Researcher: The target is an FMN reductase from Actinomycetes: MSKVLVVSGSPSPSSKTELIGDHVARRLAEYEWHTGHLRVRTLPAEPLLGADVSHPAIARALEQVARADGIVLATPTYKASFSGLLKTFLDLLPQAGFTHKAVLPLATGGSVAHLLVLDYALRPVVHSLGARHVVQSFFLLDKHVEFQGNEPRILPESAGKLDDVIEQFCKSLITNP

The starting minibinder is: MSPKEKIRAIMDEFVEVVRKEAKNEDELMDILEEHRRMIREVQEEAGNYGLFGEFAEEFIDIVYELLEELQ

Modelled complex:
């Protein structure tokens, strides 16, 4: 059975990014995938920033990635890019860390112009890690989601598009590239 | 056409289509999604996933300009 890992790069536990990552993880579990959610902010900061890949918490996180057949990368949009926290973690992956994995890039942001971060910043990094099956990326405008506690309520058109990319991601896992 | 010339043409078409057809931000976003897909395909064919990077600042400025026109 395929394993899927959501990796979120938000520094804040109350972020829309992390809550949407949880939503995607729940939807993937409904397809009966073994799904986890790695929140990079919970890793110990000193070994993370110092690239101490032998630290037990870092090693466990890297092992989760290595064992996953599918990766969802969830990031806020910061300073015309994806989060530096996410990049710090991605820098610790092996050279071919995404080879043979399906990857679904996901970003949240306040402007339609921020959508392009998926194309100019994130996708090149994902490909440099060896991913050859990068599924349709998804951008969620902040105004298309409201929260009741931790539960997102996504505008129906955006929810439909999100469901479509989740289905594409699931199909990529079944065909096992 | 070179990959850079193809990307320029896609960006020009995006502007033309948005000005002609988009009535609001959501329609602009739909048109943007289609044109960014086209740019991705150019990069894949060229084997250069960083190629769009040299156009990004200009394209972002274009999107902001078009959003202002819709307001």
């Amino acid at each position: 059975m395929s394993k899927v890992l959501v990796v979120s790069g938000s520094p804040s536990p109350s972020s829309k990014t992390e809550l949407i990552g949880d939503h995607v993880a729940r939807r993937l579990a409904e397809y009966e995938w073994h799904t986890g959610h790695l929140r990079v902010r919970t890793l110990p900061a000193e070994p993370l920033l110092g690239a101490d890949v032998s630290h037990p918490a870092i090693a466990r996180a890297l092992e989760q990635v290595a064992r996953a057949d599918g990766i969802v990368l969830a990031t806020p949009t910061y300073k015309a890019s994806f989060s530096g926290l996410l990049k710090t973690f991605l820098d610790l992956l092996p050279q071919a860390g995404f080879t043979h994995k399906a990857v679904l890039p996901l970003a949240t942001g306040g402007s339609v112009a921020h959508l392009l971060v998926l194309d100019y910043a994130l996708r090149p990094v994902v490909h440099s890690l060896g991913a050859r099956h990068v599924v349709q990326s998804f951008f969620l405008l902040d105004k298309h989601v409201e929260f009741q506690g931790n539960e997102p309520r996504i505008l129906p058109e955006s929810a439909g598009k999100l469901d479509d990319v989740i289905e594409q991601f699931c199909k990529s896992l079944i065909t096992n590239p | 056409m070179s990959p850079k010339e193809k990307i320029r043409a896609i960006m020009d078409e995006f502007v033309e289509v948005v000005r002609k057809e988009a009535k609001n931000e959501d329609e602009l976003m739909d048109i943007l999604e289609e044109h960014r897909r086209m740019i991705r395909e150019v990069q894949e064919e060229a084997g250069n996933y960083g190629l769009f990077g040299e156009f990004a600042e200009e394209f972002i400025d274009i999107v902001y300009e078009l959003l202002e026109e819709l307001q």

Modeller: All structures and changes in binding here are computed, not measured.

Researcher: What happens to binding with the binder replacements F52L and A56V?

Modeller: Predicted binding decreases. Phe52 rests against target Leu116, Asp119 and Tyr120, whereas Leu52 holds no lasting contact. Val56 still meets target Tyr120, so the missing ring is the likelier cause.

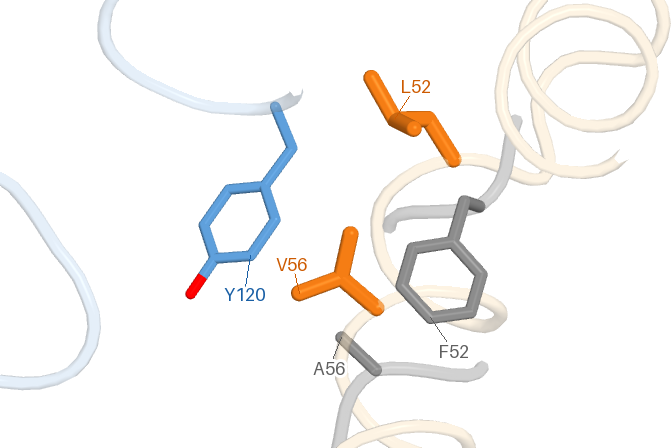
F52L and A56V near target Tyr120, with the old binder overlaid on the new pose, old side chains gray, new ones orange and target residues blue. These views use one predicted model apiece and draw its polar contacts as dashes; a bond that most other predictions lack is treated as absent in the text.

Researcher: Does the binder bind better with E25S and V63T?

Modeller: No, it is predicted to bind worse. Ser25 replaces a salt bridge to target Lys143 with a hydrogen bond, and the more polar Thr63 loses target Val112. Either could matter.

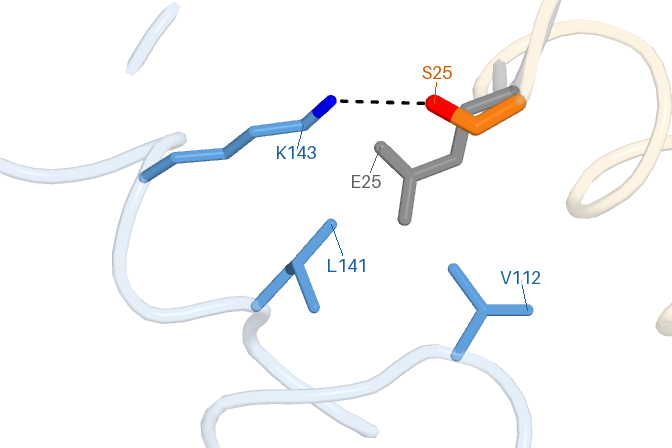
E25S beside target Val112, Leu141 and Lys143.

Researcher: Do D26A and R36H make it stick better?

Modeller: No, modelled binding worsens. Ala26 loses a hydrogen bond to target His144, and His36 only hydrogen-bonds to target Asp119, where arginine makes a salt bridge.

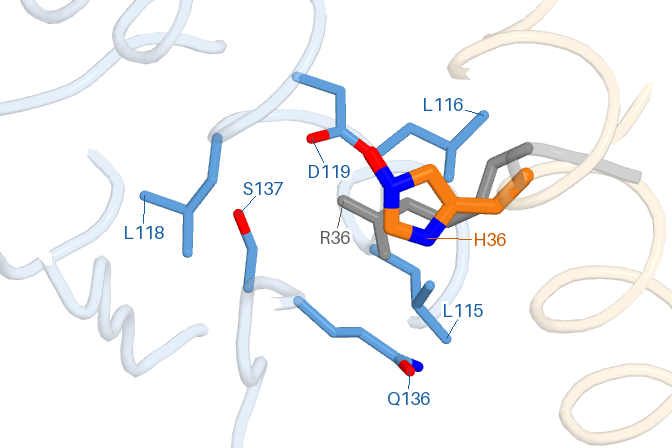
R36H beside target Leu115, Leu116 and Asp119.

Researcher: Is the E33M, R36A mutant stronger or weaker than the starting design?

Modeller: Neither, it is predicted to be about on par, so the start remains the current lead. Ala36 loses the salt bridge to target Asp119, but binder Arg40 takes it over, possibly compensating. Met33 keeps target Leu115 and adds Lys161.

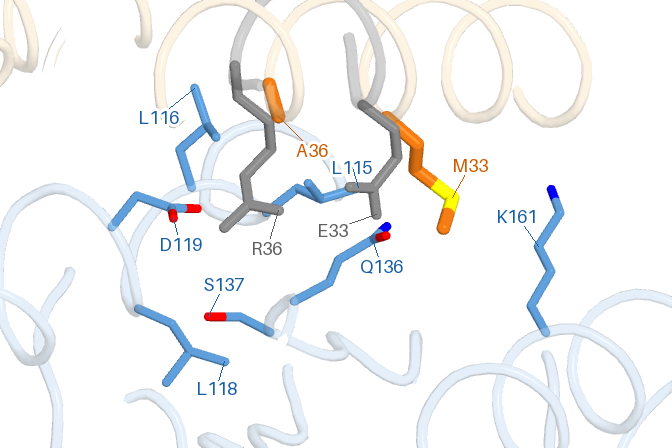
R36A and E33M near target Leu115, Asp119 and Lys161.

Researcher: After E33D and R40L, how well does it bind?

Modeller: Better, by prediction, and this becomes the current lead. On helix 2, Leu40 lies against target Asp119 and Arg123 without placing a positive charge beside the latter, plausibly relieving repulsion. Asp33 only grazes the target, though its effect isn't isolated.

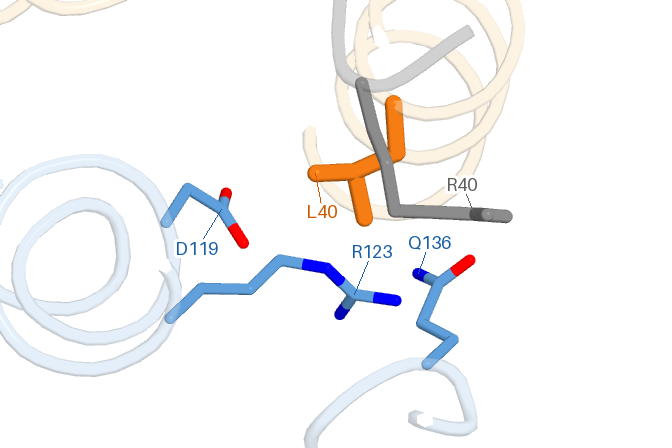
R40L beside target Asp119, Arg123 and Gln136.

Researcher: Is the Y64T, L67S mutant worse than the current lead?

Modeller: Yes, it is predicted to be far worse. On helix 3, Thr64 only brushes target Ala113, where tyrosine sits snugly, and Ser67 loses leucine's faint contacts. Smaller side chains may leave this patch uncovered.

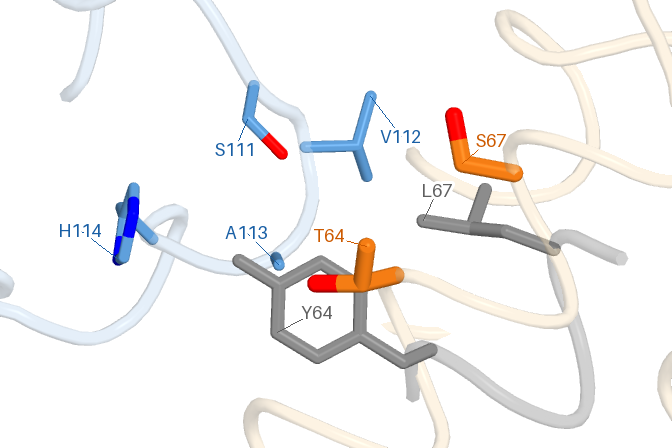
Y64T and L67S near target Ser111, Val112 and Ala113.

Researcher: What happens with E25D, L32M and A56L?

Modeller: Predicted binding falls sharply, with no reliable placement of the binder. The original residues face target Lys143, Val112 and Tyr120, but there are no trustworthy new contacts to explain the drop.

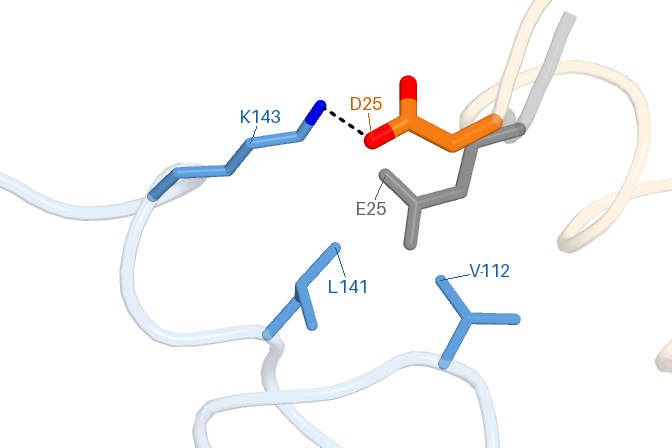
E25D near target Val112, Leu141 and Lys143.

Researcher: Is binding better with Y49F, I60N and V63L?

Modeller: No, it is computed to be far worse, and the arrangement is uncertain. Ile60 lies against target Tyr120, which polar asparagine may suit poorly, but the other replacements could contribute.

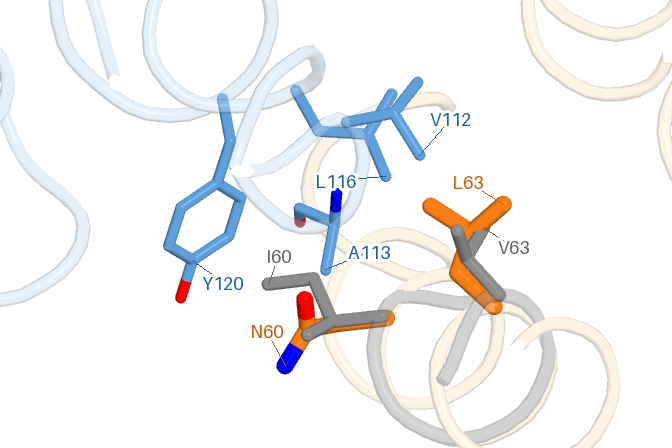
V63L and I60N near target Val112, Ala113 and Tyr120.

Researcher: Do M29W, R36S and R37Y improve its grip?

Modeller: No, predicted binding is much worse, without a dependable complex. Serine cannot keep Arg36's salt bridge to target Asp119, and tryptophan may crowd the target's Val112, Leu115, Phe139 and Leu141 patch. Both explanations are tentative.

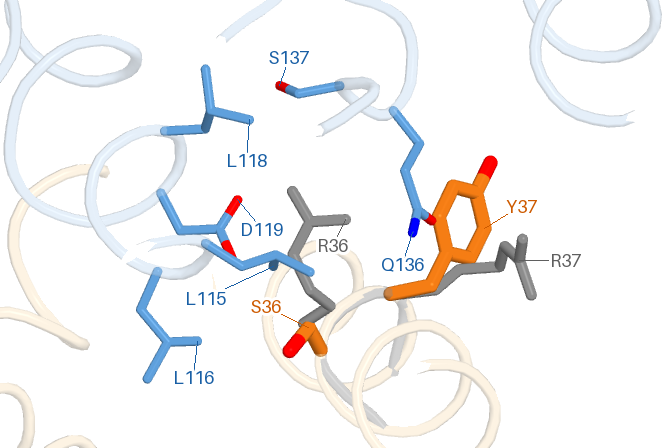
R36S and R37Y, overlaid on the earlier pose, near target Asp119, Gln136 and Ser137.

Researcher: Is the M29L, E57V, L67E mutant stronger or weaker?

Modeller: Stronger in the predictions, making it the current lead. Where leucine only skims the surface, Glu67 hydrogen-bonds to target Ser111 and the Val112 backbone, a plausible source of the gain. Leu29 retains target Val112 and Leu141, while Val57 makes no lasting contact.

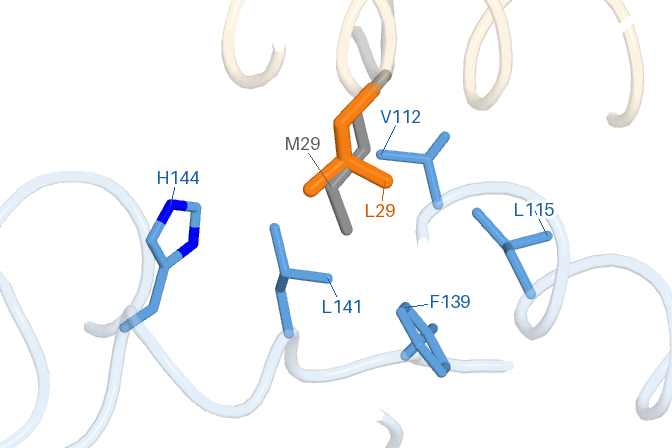
M29L near target Val112, Leu115, Phe139 and Leu141.

Researcher: How well does it bind after E25D, F55L and I60F?

Modeller: Much less well, by prediction, and no convincing pose emerges. Glu25 and Ile60 contact the target while Phe55 has no stable contact, but that doesn't identify the cause.

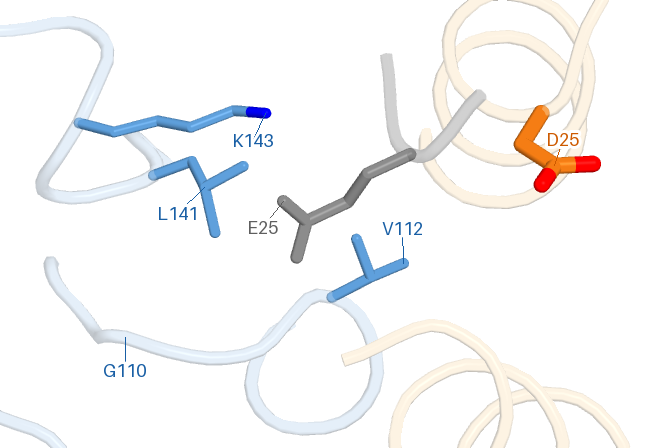
E25D, overlaid on the earlier pose, near target Val112, Leu141 and Lys143.

Researcher: Is the D33E, E54D, I60F mutant worse?

Modeller: No, it is predicted to be equivalent, and isn't kept. Glu33 gains a salt bridge to target Lys161, Phe60 adds target Ala113 and His114, and Asp54 stays off the interface. The added contacts bring no evident benefit.

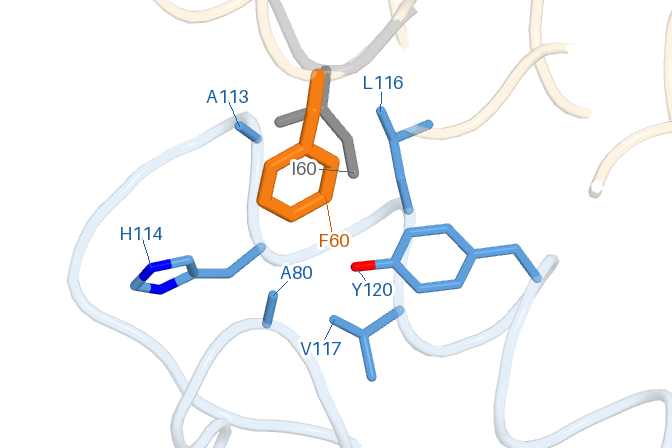
I60F near target Ala113, His114 and Tyr120.

Researcher: What do V15A, E25D and Y64F do to binding?

Modeller: Computed binding drops steeply, leaving the pose unresolved. In the current lead, Glu25 pairs with target Lys143 and Tyr64 meets target Ala113, while Val15 is off the interface. These contacts don't explain the loss.

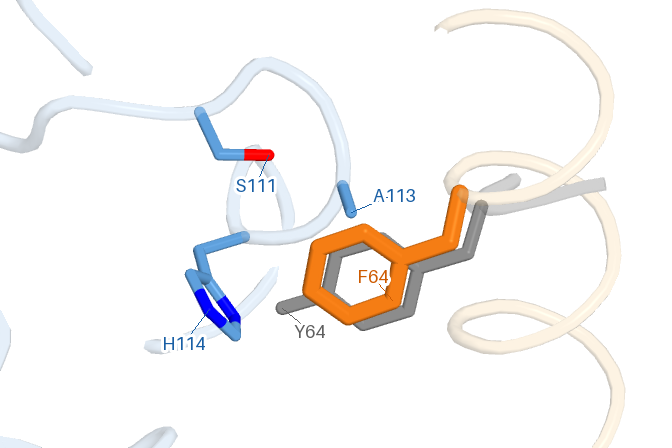
Y64F near target Ser111, Ala113 and His114.

Researcher: Does it bind better with R37H, Y49M and I60A?

Modeller: No, the prediction is far worse, with no trustworthy placement. The original residues meet target Gln136, His127 and Tyr120 respectively, so several supports may weaken together.

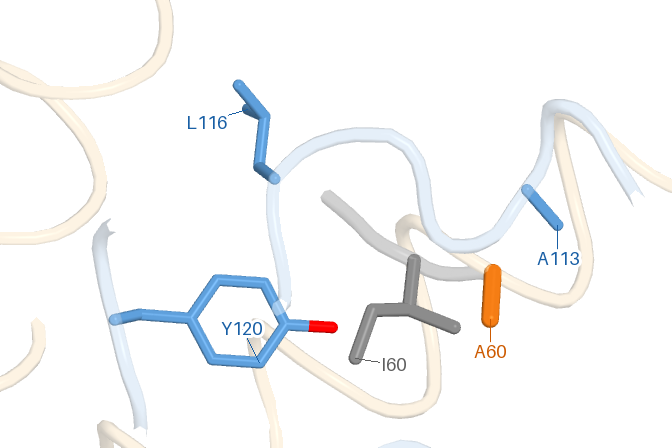
I60A near target Ala113, Leu116 and Tyr120.

Researcher: Do E25A, L28F and Y49R help it stick?

Modeller: No, modelled binding is much worse. Ala25 loses the salt bridge to target Lys143. Phe28 and Arg49 still reach target Val112 and His127 respectively, making the lost charge one likely cause.

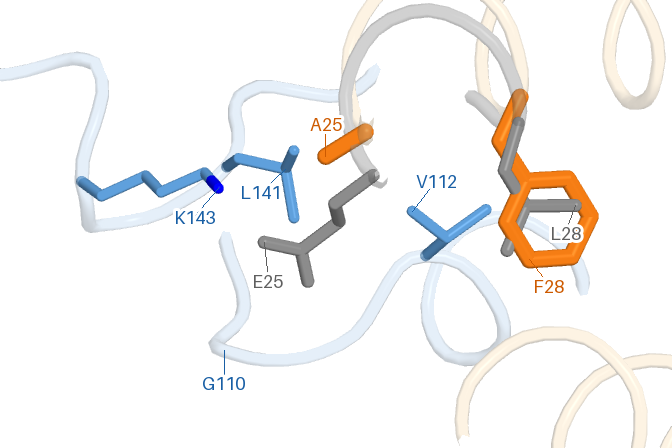
E25A and L28F near target Val112, Leu141 and Lys143.

Researcher: Is the V18A, E25D, M38K mutant stronger or weaker?

Modeller: It is predicted to be stronger and becomes the current lead. Asp25 keeps the bridge to target Lys143, and binder Leu29 gains target Leu115 and Phe139. Ala18 and Lys38 make no lasting contact but could act indirectly. Earlier losses involving E25D therefore probably reflect the accompanying replacements or background.

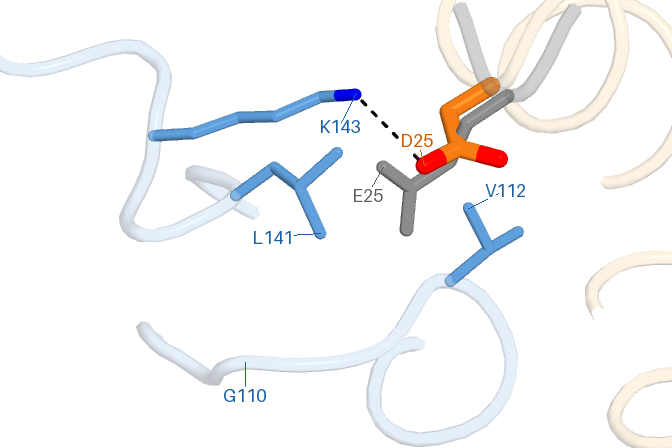
E25D beside target Val112, Leu141 and Lys143.

Researcher: After Q43G and Y64F, how well does it bind?

Modeller: Less well, the predictions suggest. Phe64 keeps target Ala113 but lacks the hydroxyl that bonds to target His114. Position 43 has no stable contact either way, though glycine could loosen helix 2.

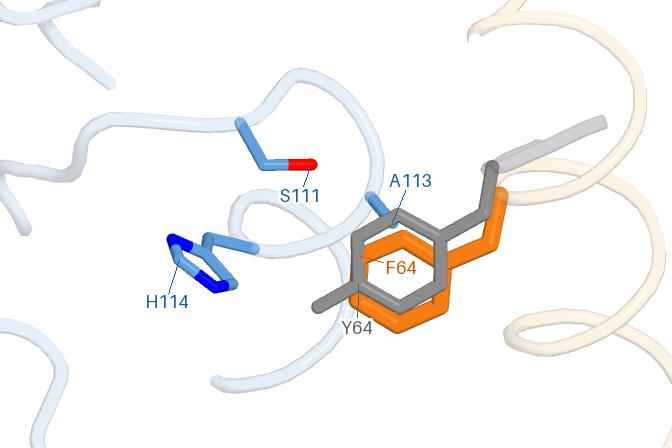
Y64F beside target Ala113 and His114.

Researcher: Is the D25E, L40R, E67L mutant worse than the current lead?

Modeller: Yes, predicted binding is far worse. Arg40 again puts positive charge beside target Arg123, and Leu67 loses the hydrogen bonds to target Ser111 and Val112. Glu25 keeps its salt bridge, so it seems less responsible.

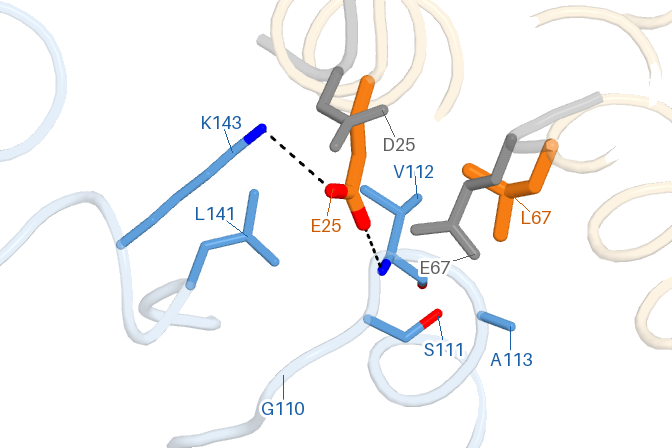
D25E and E67L near target Ser111, Val112 and Lys143.

Researcher: Which design is best overall?

Modeller: The one carrying V18A, E25D, M29L, E33D, M38K, R40L, E57V and L67E, predicted to bind far better than the start, with a confidently modelled interface: MSPKEKIRAIMDEFVEVARKEAKNDDELLDILDEHRRKILEVQEEAGNYGLFGEFAVEFIDIVYELEEELQ

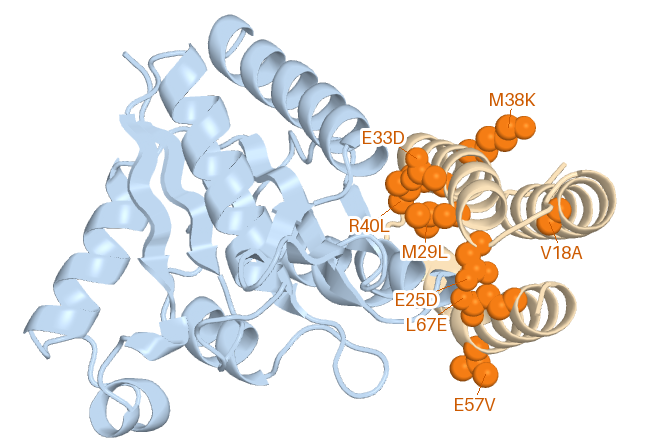
The final complex, with the target pale blue, the binder pale orange and side chains that differ from the start as orange spheres.

Researcher: What does this target want from a binder?

Modeller: Replacements come in groups, so individual preferences are inferred. The predictions favor a hydrophobic face across helices 2 and 3. Binder Leu28, Leu29 and Leu32 cover the patch around target Val112 and Leu115. Binder Phe52, Ala56, Phe59, Ile60 and Val63 extend that cover over target Ala113, Leu116 and Tyr120, with a ring preferred at 52 and a sizeable nonpolar side chain at 60. The binder's loop residue Tyr49 meets target His127.

Around that face, they favor matched polar partners: an acid at binder position 25 for target Lys143, glutamate at 67 for target Ser111 and the Val112 backbone, and tyrosine at 64 for target His114. Binder Asp26, Asp30 and Arg37 pair with target His144, Lys161 and Gln136 respectively. Target Asp119 appears to want an arginine, supplied by binder position 36, while neutral leucine at 40 suits target Arg123.

The predictions disfavor mutants that put positive charge beside target Arg123, remove the acid at binder position 25, or shrink binder residues 52, 60 or 64. Extra contacts alone don't guarantee better predicted binding.